At the heart of this binding site was a proline, set in a loop of the target, a bacterial toxin of the BrnT family. Proline's side chain closes back onto its own backbone, making a small, rigid, nonpolar ring. Let's follow a series of variants of a 63-residue helical minibinder that sat against that ring. Every structure and outcome you'll meet was computed, and none was measured in an experiment.

Here is the target: MDTIYLLRGATFRWHDDKARSNAEKHGVTFEEAAEVFFDPLGRSGDASRGDEERQFHMGRTCLGRSLLVVYVERSGSIRIISARSPTRVERKMYERS

And here is the starting binder: QTVLLEDFSPEVKEEYAQWFINKLKKQVGAFNGVSEKTLYKVFLENGKRYAKDGYKQFKKDTQ

Structure prediction before any mutation:
Amino acid sequence: MDTIYLLRGATFRWHDDKARSNAEKHGVTFEEAAEVFFDPLGRSGDASRGDEERQFHMGRTCLGRSLLVVYVERSGSIRIISARSPTRVERKMYERS
Amino acid sequence: QTVLLEDFSPEVKEEYAQWFINKLKKQVGAFNGVSEKTLYKVFLENGKRYAKDGYKQFKKDTQ
């Protein structure tokens, strides 16, 4: 079953099973993950695996937590696939351009 | 420390708001379908949380 989550005028979507397993694995809810898309200092890039086209967005939540969020854009909405804390190397890339 | 949006001149605040909106739209294509009025509200809500580092980057980008 999919969740549709409206945050600050943007539409986010996810599979409920993925959100649950992601929270168990990484301690990150997809509601938290949606917040990083509003970080103007966030960084996006390619996160494709094999023939699946995916993007990442790395940024901070409202409480200052840094996350790396894997997503796909579909019809003006954002489908969240996974979210986790960035590694030390990834965090340095975000903090320095 | 916290940088407050009300401490900016109206001209600087408007320029910073437009930079903020443009950054979001450039980074995430889905935001191109969101009105600038709505994104300005996002700017007002996020100014407290990202203002210090965001304003620094705004100055670098618009130098």

The binder's first helix covered that proline, the target's Pro40. Its second helix lay by the target's Phe37, Phe38 and Glu73, and its third ran past the target's Arg8, Cys62 and Leu41. Each variant was made from the best binder so far, which I'll call the working design.

We began with Q27K and D53E. Gln27, in the first helix, hydrogen-bonded to the backbone of the target's Pro40 and Gly42 and rested against His57, while Asp53, in the third, grazed the target's Leu41. The predicted interaction kept about the strength of the working design, so neither mutation was retained. Lysine preserved the hydrogen bonds but lost His57, and glutamate formed a salt bridge with the target's Arg60. An exposed charge pair often earns little, since water competes for both partners.

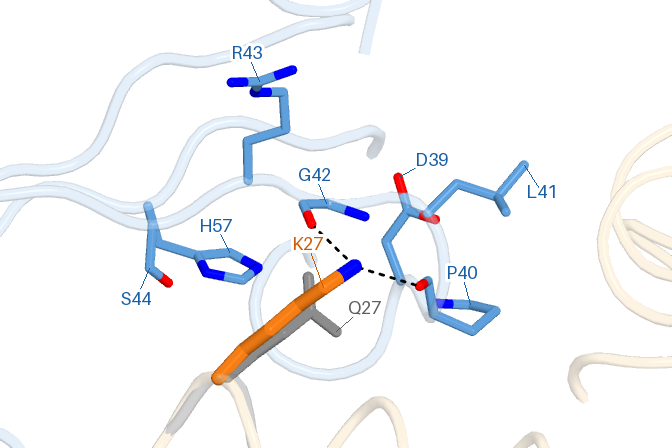
Q27K is shown by the target's Pro40, Gly42, Ser44 and His57, with the old side chain in gray, the new one in orange and target residues in blue. Here and below, any dashes link polar atoms that lie close in one sampled model; the text follows the consensus of the predictions, so the two can differ.

Next came D53E alone, again replacing the aspartate that brushed the target's Leu41. It seemed not to matter for predicted binding and was set aside. The longer glutamate still only skimmed Leu41, and this time no salt bridge appeared, suggesting that the pairing was not a dependable one.

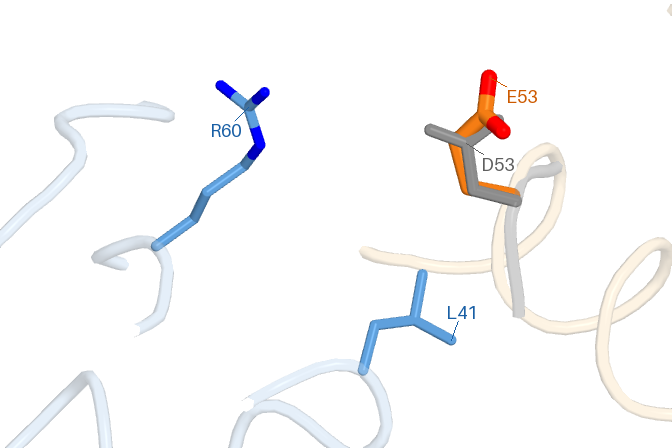
D53E is shown beside the target's Leu41 and Arg60.

K23F replaced a first-helix lysine that lay against the target's Pro40. Incorporating it was predicted to reduce affinity sharply, and the lysine stayed. The binder could no longer be placed on the target with confidence, so there were no new contacts to inspect. Perhaps a rigid ring could not fit where a flexible chain had.

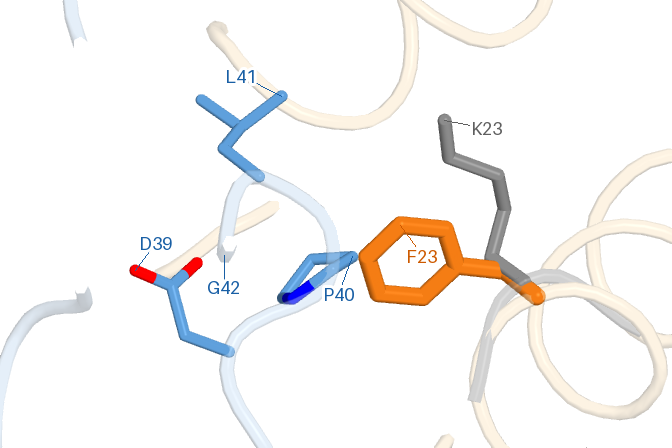
K23F is shown at the target's loop from Asp39 to Gly42.

K23A shortened that same lysine on the target's Pro40, and came with D53E at the edge of the target's Leu41. This variant was expected to leave the binder about as able to bind as before, and it was not kept. Alanine still touched Pro40, and the binder's Glu53 and Trp19 settled against Leu41, though its Gly29 lost a hydrogen bond to the target's Glu73. Position 23 apparently could do without length or charge, at least in this pairing.

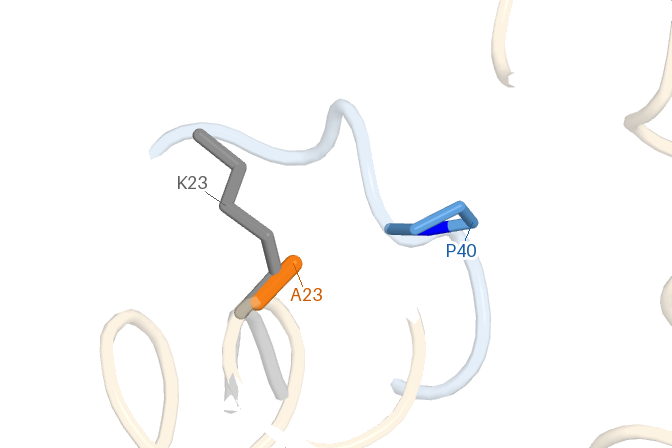
K23A is shown next to the target's Pro40.

Then Q27N was combined with N46L. Gln27 held the target's backbone at Pro40 and Gly42, while Asn46, in the third helix, scarcely reached the target's Arg8. Swapping in the pair gave a much stronger predicted binder, which became the working design. The shorter Asn27 kept hydrogen bonds to the target's Gly42 and Ser44, though not to Pro40, and Leu46 nestled against the target's Arg8 and Phe38. Elsewhere the binder's Trp19 gained the target's Leu41, while some contacts dropped away, including a hydrogen bond from the binder's Arg49 to the target's Cys62. Leucine plausibly suited the aromatic ring and the arginine's hydrocarbon stem, but the mutations arrived together, so we can't credit either alone.

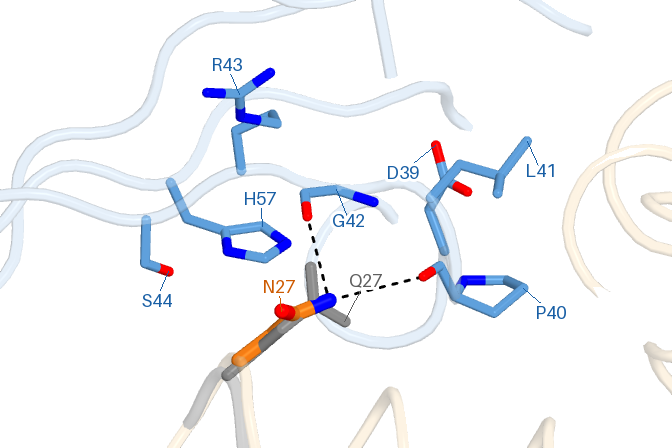
Q27N is shown among the target's Pro40, Gly42, Ser44 and His57.

F31L, in the second helix, changed a ring that touched the target's Ala10, Phe37 and Phe38. The modelled interaction was about as strong as the working design's, and phenylalanine remained. Leucine reached only Phe38, and a little packing was lost elsewhere, but the binder's Val34 now met the target's Gly9 and Ala10. Neighbours may have made up for the smaller side chain.

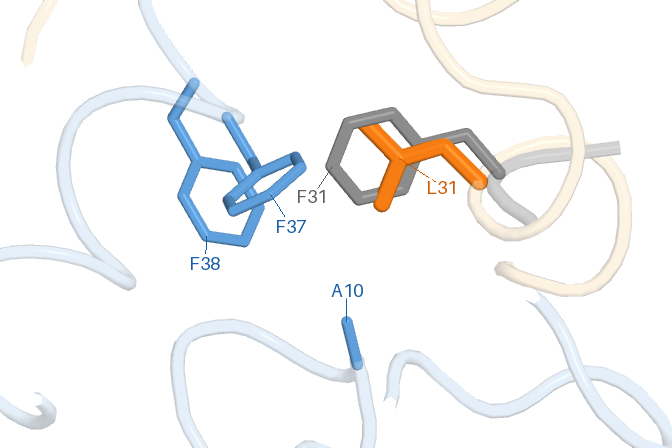
F31L is shown facing the target's Ala10, Phe37 and Phe38.

R49V replaced a third-helix arginine that now simply leaned on the target's Cys62. It seemed to help predicted binding, and it joined the working design. Valine touched the same cysteine, so the contacts don't explain the gain. One possibility is that a compact nonpolar group did the same job without the cost of pinning down a long, charged chain.

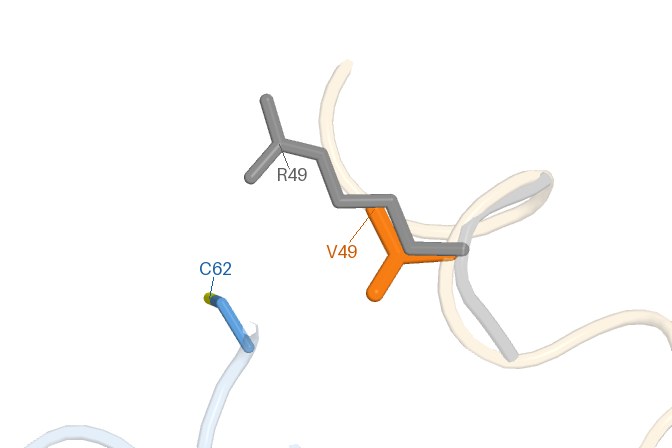
R49V is shown beside the target's Cys62.

V42P and L46F came together in the third helix, where Val42 touched the target's Arg8 and Leu46 touched both Arg8 and Phe38. Incorporating them was computed to reduce affinity greatly, and both were dropped. Yet proline added contact with the target's Phe38 and phenylalanine with its Cys62, although the binder's Tyr50 lost Phe38. Proline lacks the backbone hydrogen that helices rely on and may have strained this one, or the new ring may have crowded its neighbours. The pair can't tell us which.

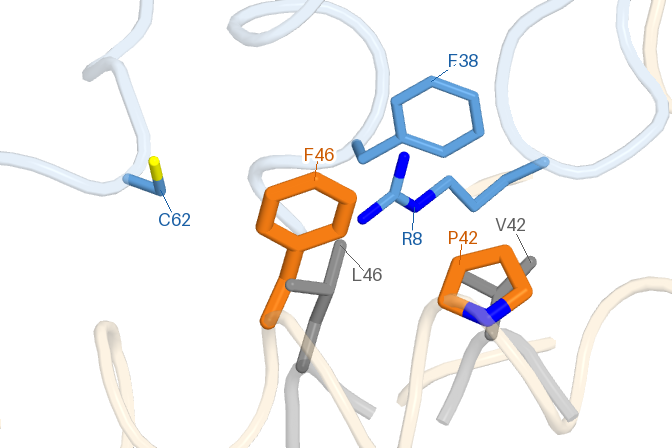
V42P and L46F are shown with the target's Arg8, Phe38 and Cys62.

F31L then returned on the updated working design, again removing the ring that spanned the target's Ala10, Phe37 and Phe38. The variant was predicted to be about equally able to bind, and was not adopted. Once more leucine held only Phe38, while the binder's Leu24 and Val34 picked up the target's Pro40 and Gly9, respectively. This patch appeared to accept either hydrophobic shape.

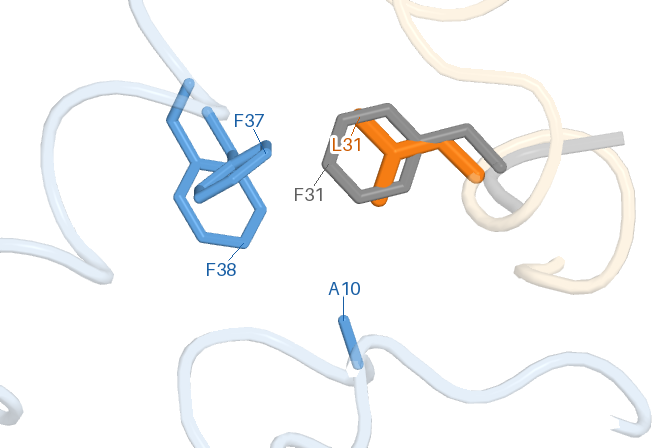
The target's Ala10, Phe37 and Phe38 are drawn around F31L.

Next were F20Y, at a first-helix ring on the target's Pro40, and V42W, at the valine on the target's Arg8. Swapping them in left a roughly equal predicted binder, so the working design stood. Tyrosine kept Pro40 and hydrogen-bonded to the target's backbone at Phe38. Tryptophan bonded to the backbone of Arg8 and spread over the target's Ala10 and Phe38, while the binder's Phe31 lost Ala10. The new bonds may only have replaced bonds to water.

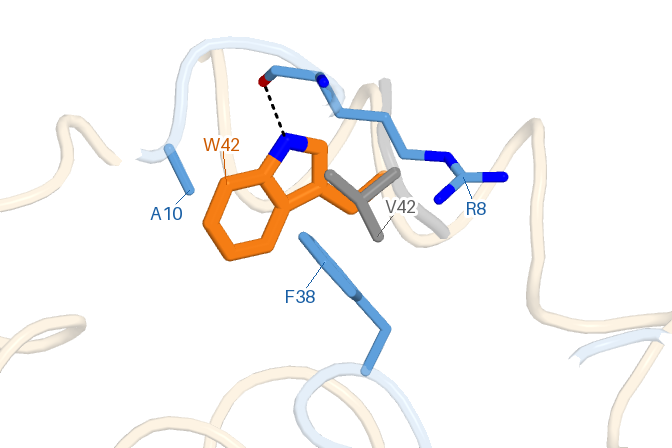
V42W is shown with the target's Arg8, Ala10 and Phe38.

F20L put a leucine in place of that same ring on the target's Pro40. The predicted interaction lost a great deal of strength against the working design, and the mutation was discarded. No reliable bound arrangement emerged. Since tyrosine had been tolerated alongside V42W, I'd infer that this position needed an aromatic face, a common partner for proline.

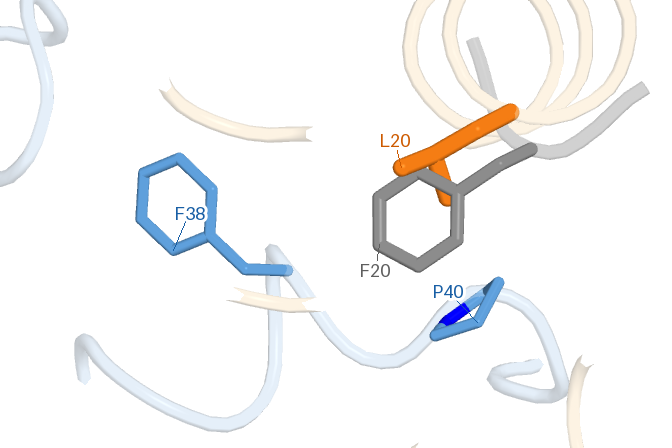
F20L is shown near the target's Phe38 and Pro40.

Next door, W19Y changed a tryptophan that covered the target's Pro40 and Leu41. It seemed to hurt predicted binding badly, so tryptophan stayed. Tyrosine found no lasting contact with the target, and gains by the binder's Leu24 and Asn27 did not compensate. Here, being aromatic was probably not enough without the reach of tryptophan's double ring.

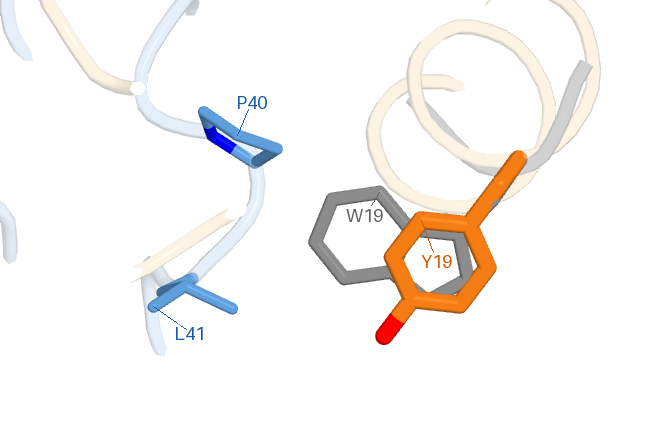
W19Y is shown by the target's Pro40 and Leu41.

G29R replaced a second-helix glycine that made only glancing contact with the target's Glu73. Incorporating it was expected to leave affinity about unchanged, and it was not carried forward. Arg29 hydrogen-bonded to Glu73 through its backbone, as glycine had in the starting design. No salt bridge formed, so the added charge presumably had little to do.

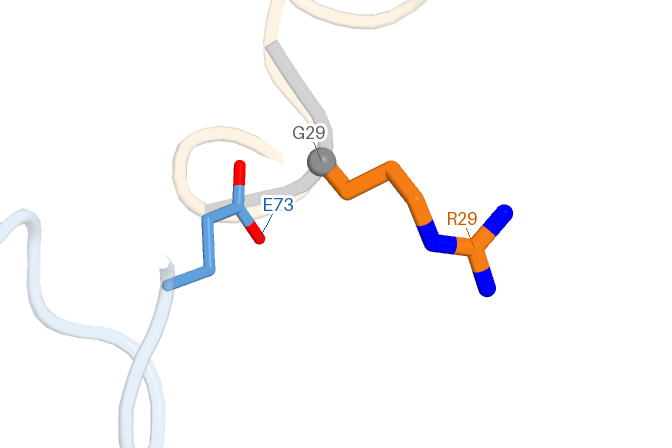
G29R is shown next to the target's Glu73.

K48D reversed the charge of a third-helix lysine that had no consistent contact with the target. This variant was predicted to leave the binder better able to bind, and it became the working design. Aspartate made no consistent contact either, so the contacts offer no explanation. A shift in the binder's overall charge might have played a part.

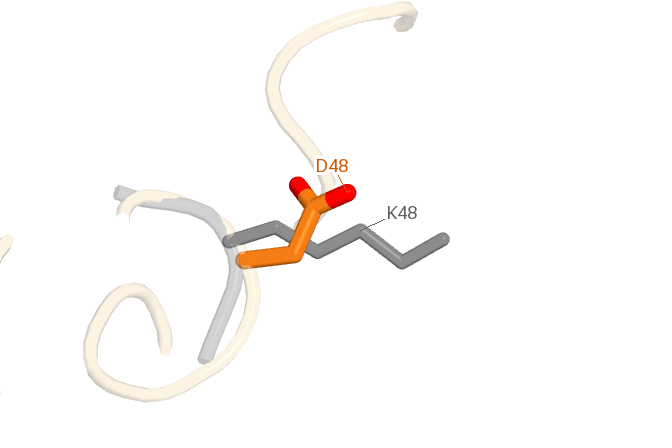
K48D is shown with no target residue near enough to draw.

V49M lengthened the side chain resting on the target's Cys62. Swapping it in gave a weaker predicted binder, and valine was kept. Methionine still met Cys62, but the binder's Trp19 lost the target's Leu41, and its Tyr50 lost the target's Phe38. With arginine and methionine both behind valine, this spot seemed to prefer something short.

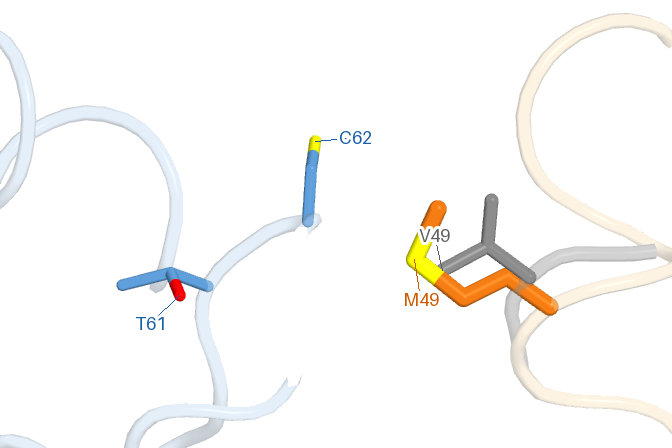
V49M is shown beside the target's Thr61 and Cys62.

V42E and L46Y revisited the valine on the target's Arg8 and the leucine on its Arg8 and Phe38. The computed interaction roughly matched the working design in strength, and neither mutation was taken up. Both new residues kept those partners. The binder's Tyr50 gained a hydrogen bond to the backbone of the target's Glu35, but its Glu45 lost a salt bridge with Arg8, so gains and losses may have cancelled.

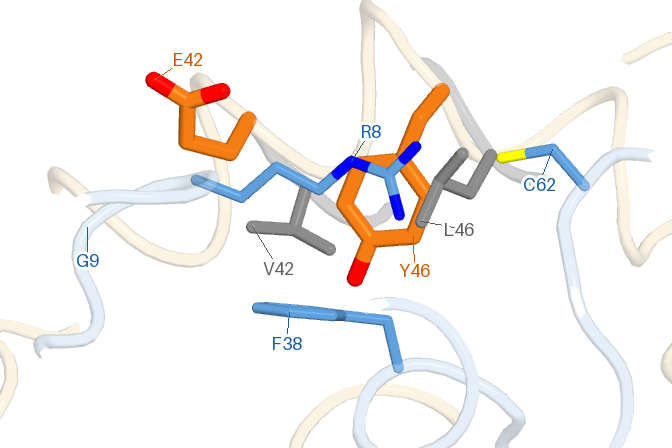
V42E and L46Y are shown with the target's Arg8, Gly9, Phe38 and Cys62.

F31L was also paired with Y50F. Phe31 touched the target's Ala10, Phe37 and Phe38, while Tyr50 lay against the target's Phe38, Asp39, Pro40 and Arg60 and hydrogen-bonded to that arginine's backbone. The pair seemed to make little difference to predicted binding and was left out. Leucine again held only Phe38. Phe50 lost Phe38 and, having no hydroxyl, the hydrogen bond, but kept its other partners, which suggests that the hydroxyl was dispensable.

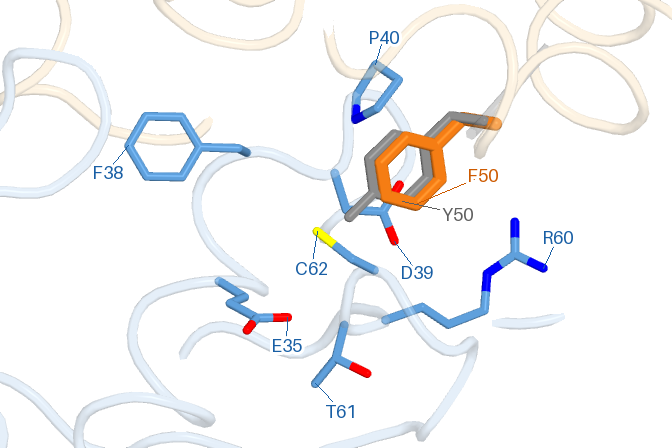
Y50F is shown among the target's Phe38, Asp39, Pro40 and Arg60.

So the best design of the series carried Q27N, N46L, K48D and R49V. It was predicted to bind far better than the starting binder, and its interface was modelled with confidence.

Here is its sequence: QTVLLEDFSPEVKEEYAQWFINKLKKNVGAFNGVSEKTLYKVFLELGDVYAKDGYKQFKKDTQ

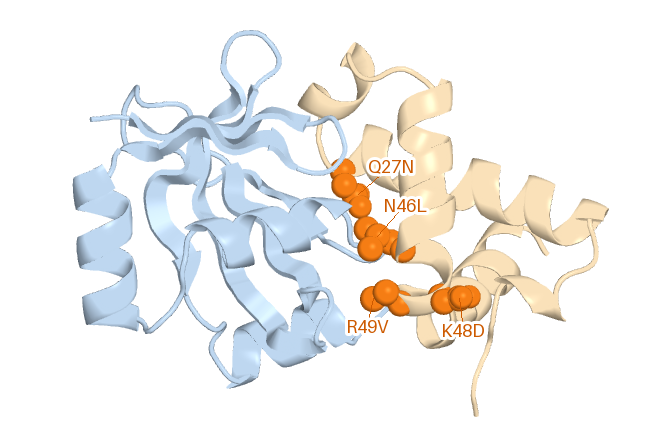
The whole final complex is shown with the target in pale blue, the binder in pale orange and the side chains of Q27N, N46L, K48D and R49V as orange spheres.

What, then, did this target want? Above all, the predictions favored aromatic rings around its Pro40: tryptophan at binder position 19, and phenylalanine or tyrosine at 20 and 50, with lysine or alanine at 23. They favored asparagine at 27, bonding to the backbone of the target's loop, together with leucine at 46 on the target's Arg8 and Phe38. They also favored a compact valine at 49 against the target's Cys62 and, for unclear reasons, aspartate over lysine at 48. Binder position 31 could take phenylalanine or leucine, while the backbone at 29 and 30 held the target's Glu73.

As for what to avoid, the predictions went against smaller side chains at binder positions 19 and 20, a bulky ring at 23, a long chain at 49, and proline at 42 combined with phenylalanine at 46. And variants that added a hydrogen bond or a salt bridge often came out merely level, so look first at how closely the binder's nonpolar side chains fit around that proline and its neighbours.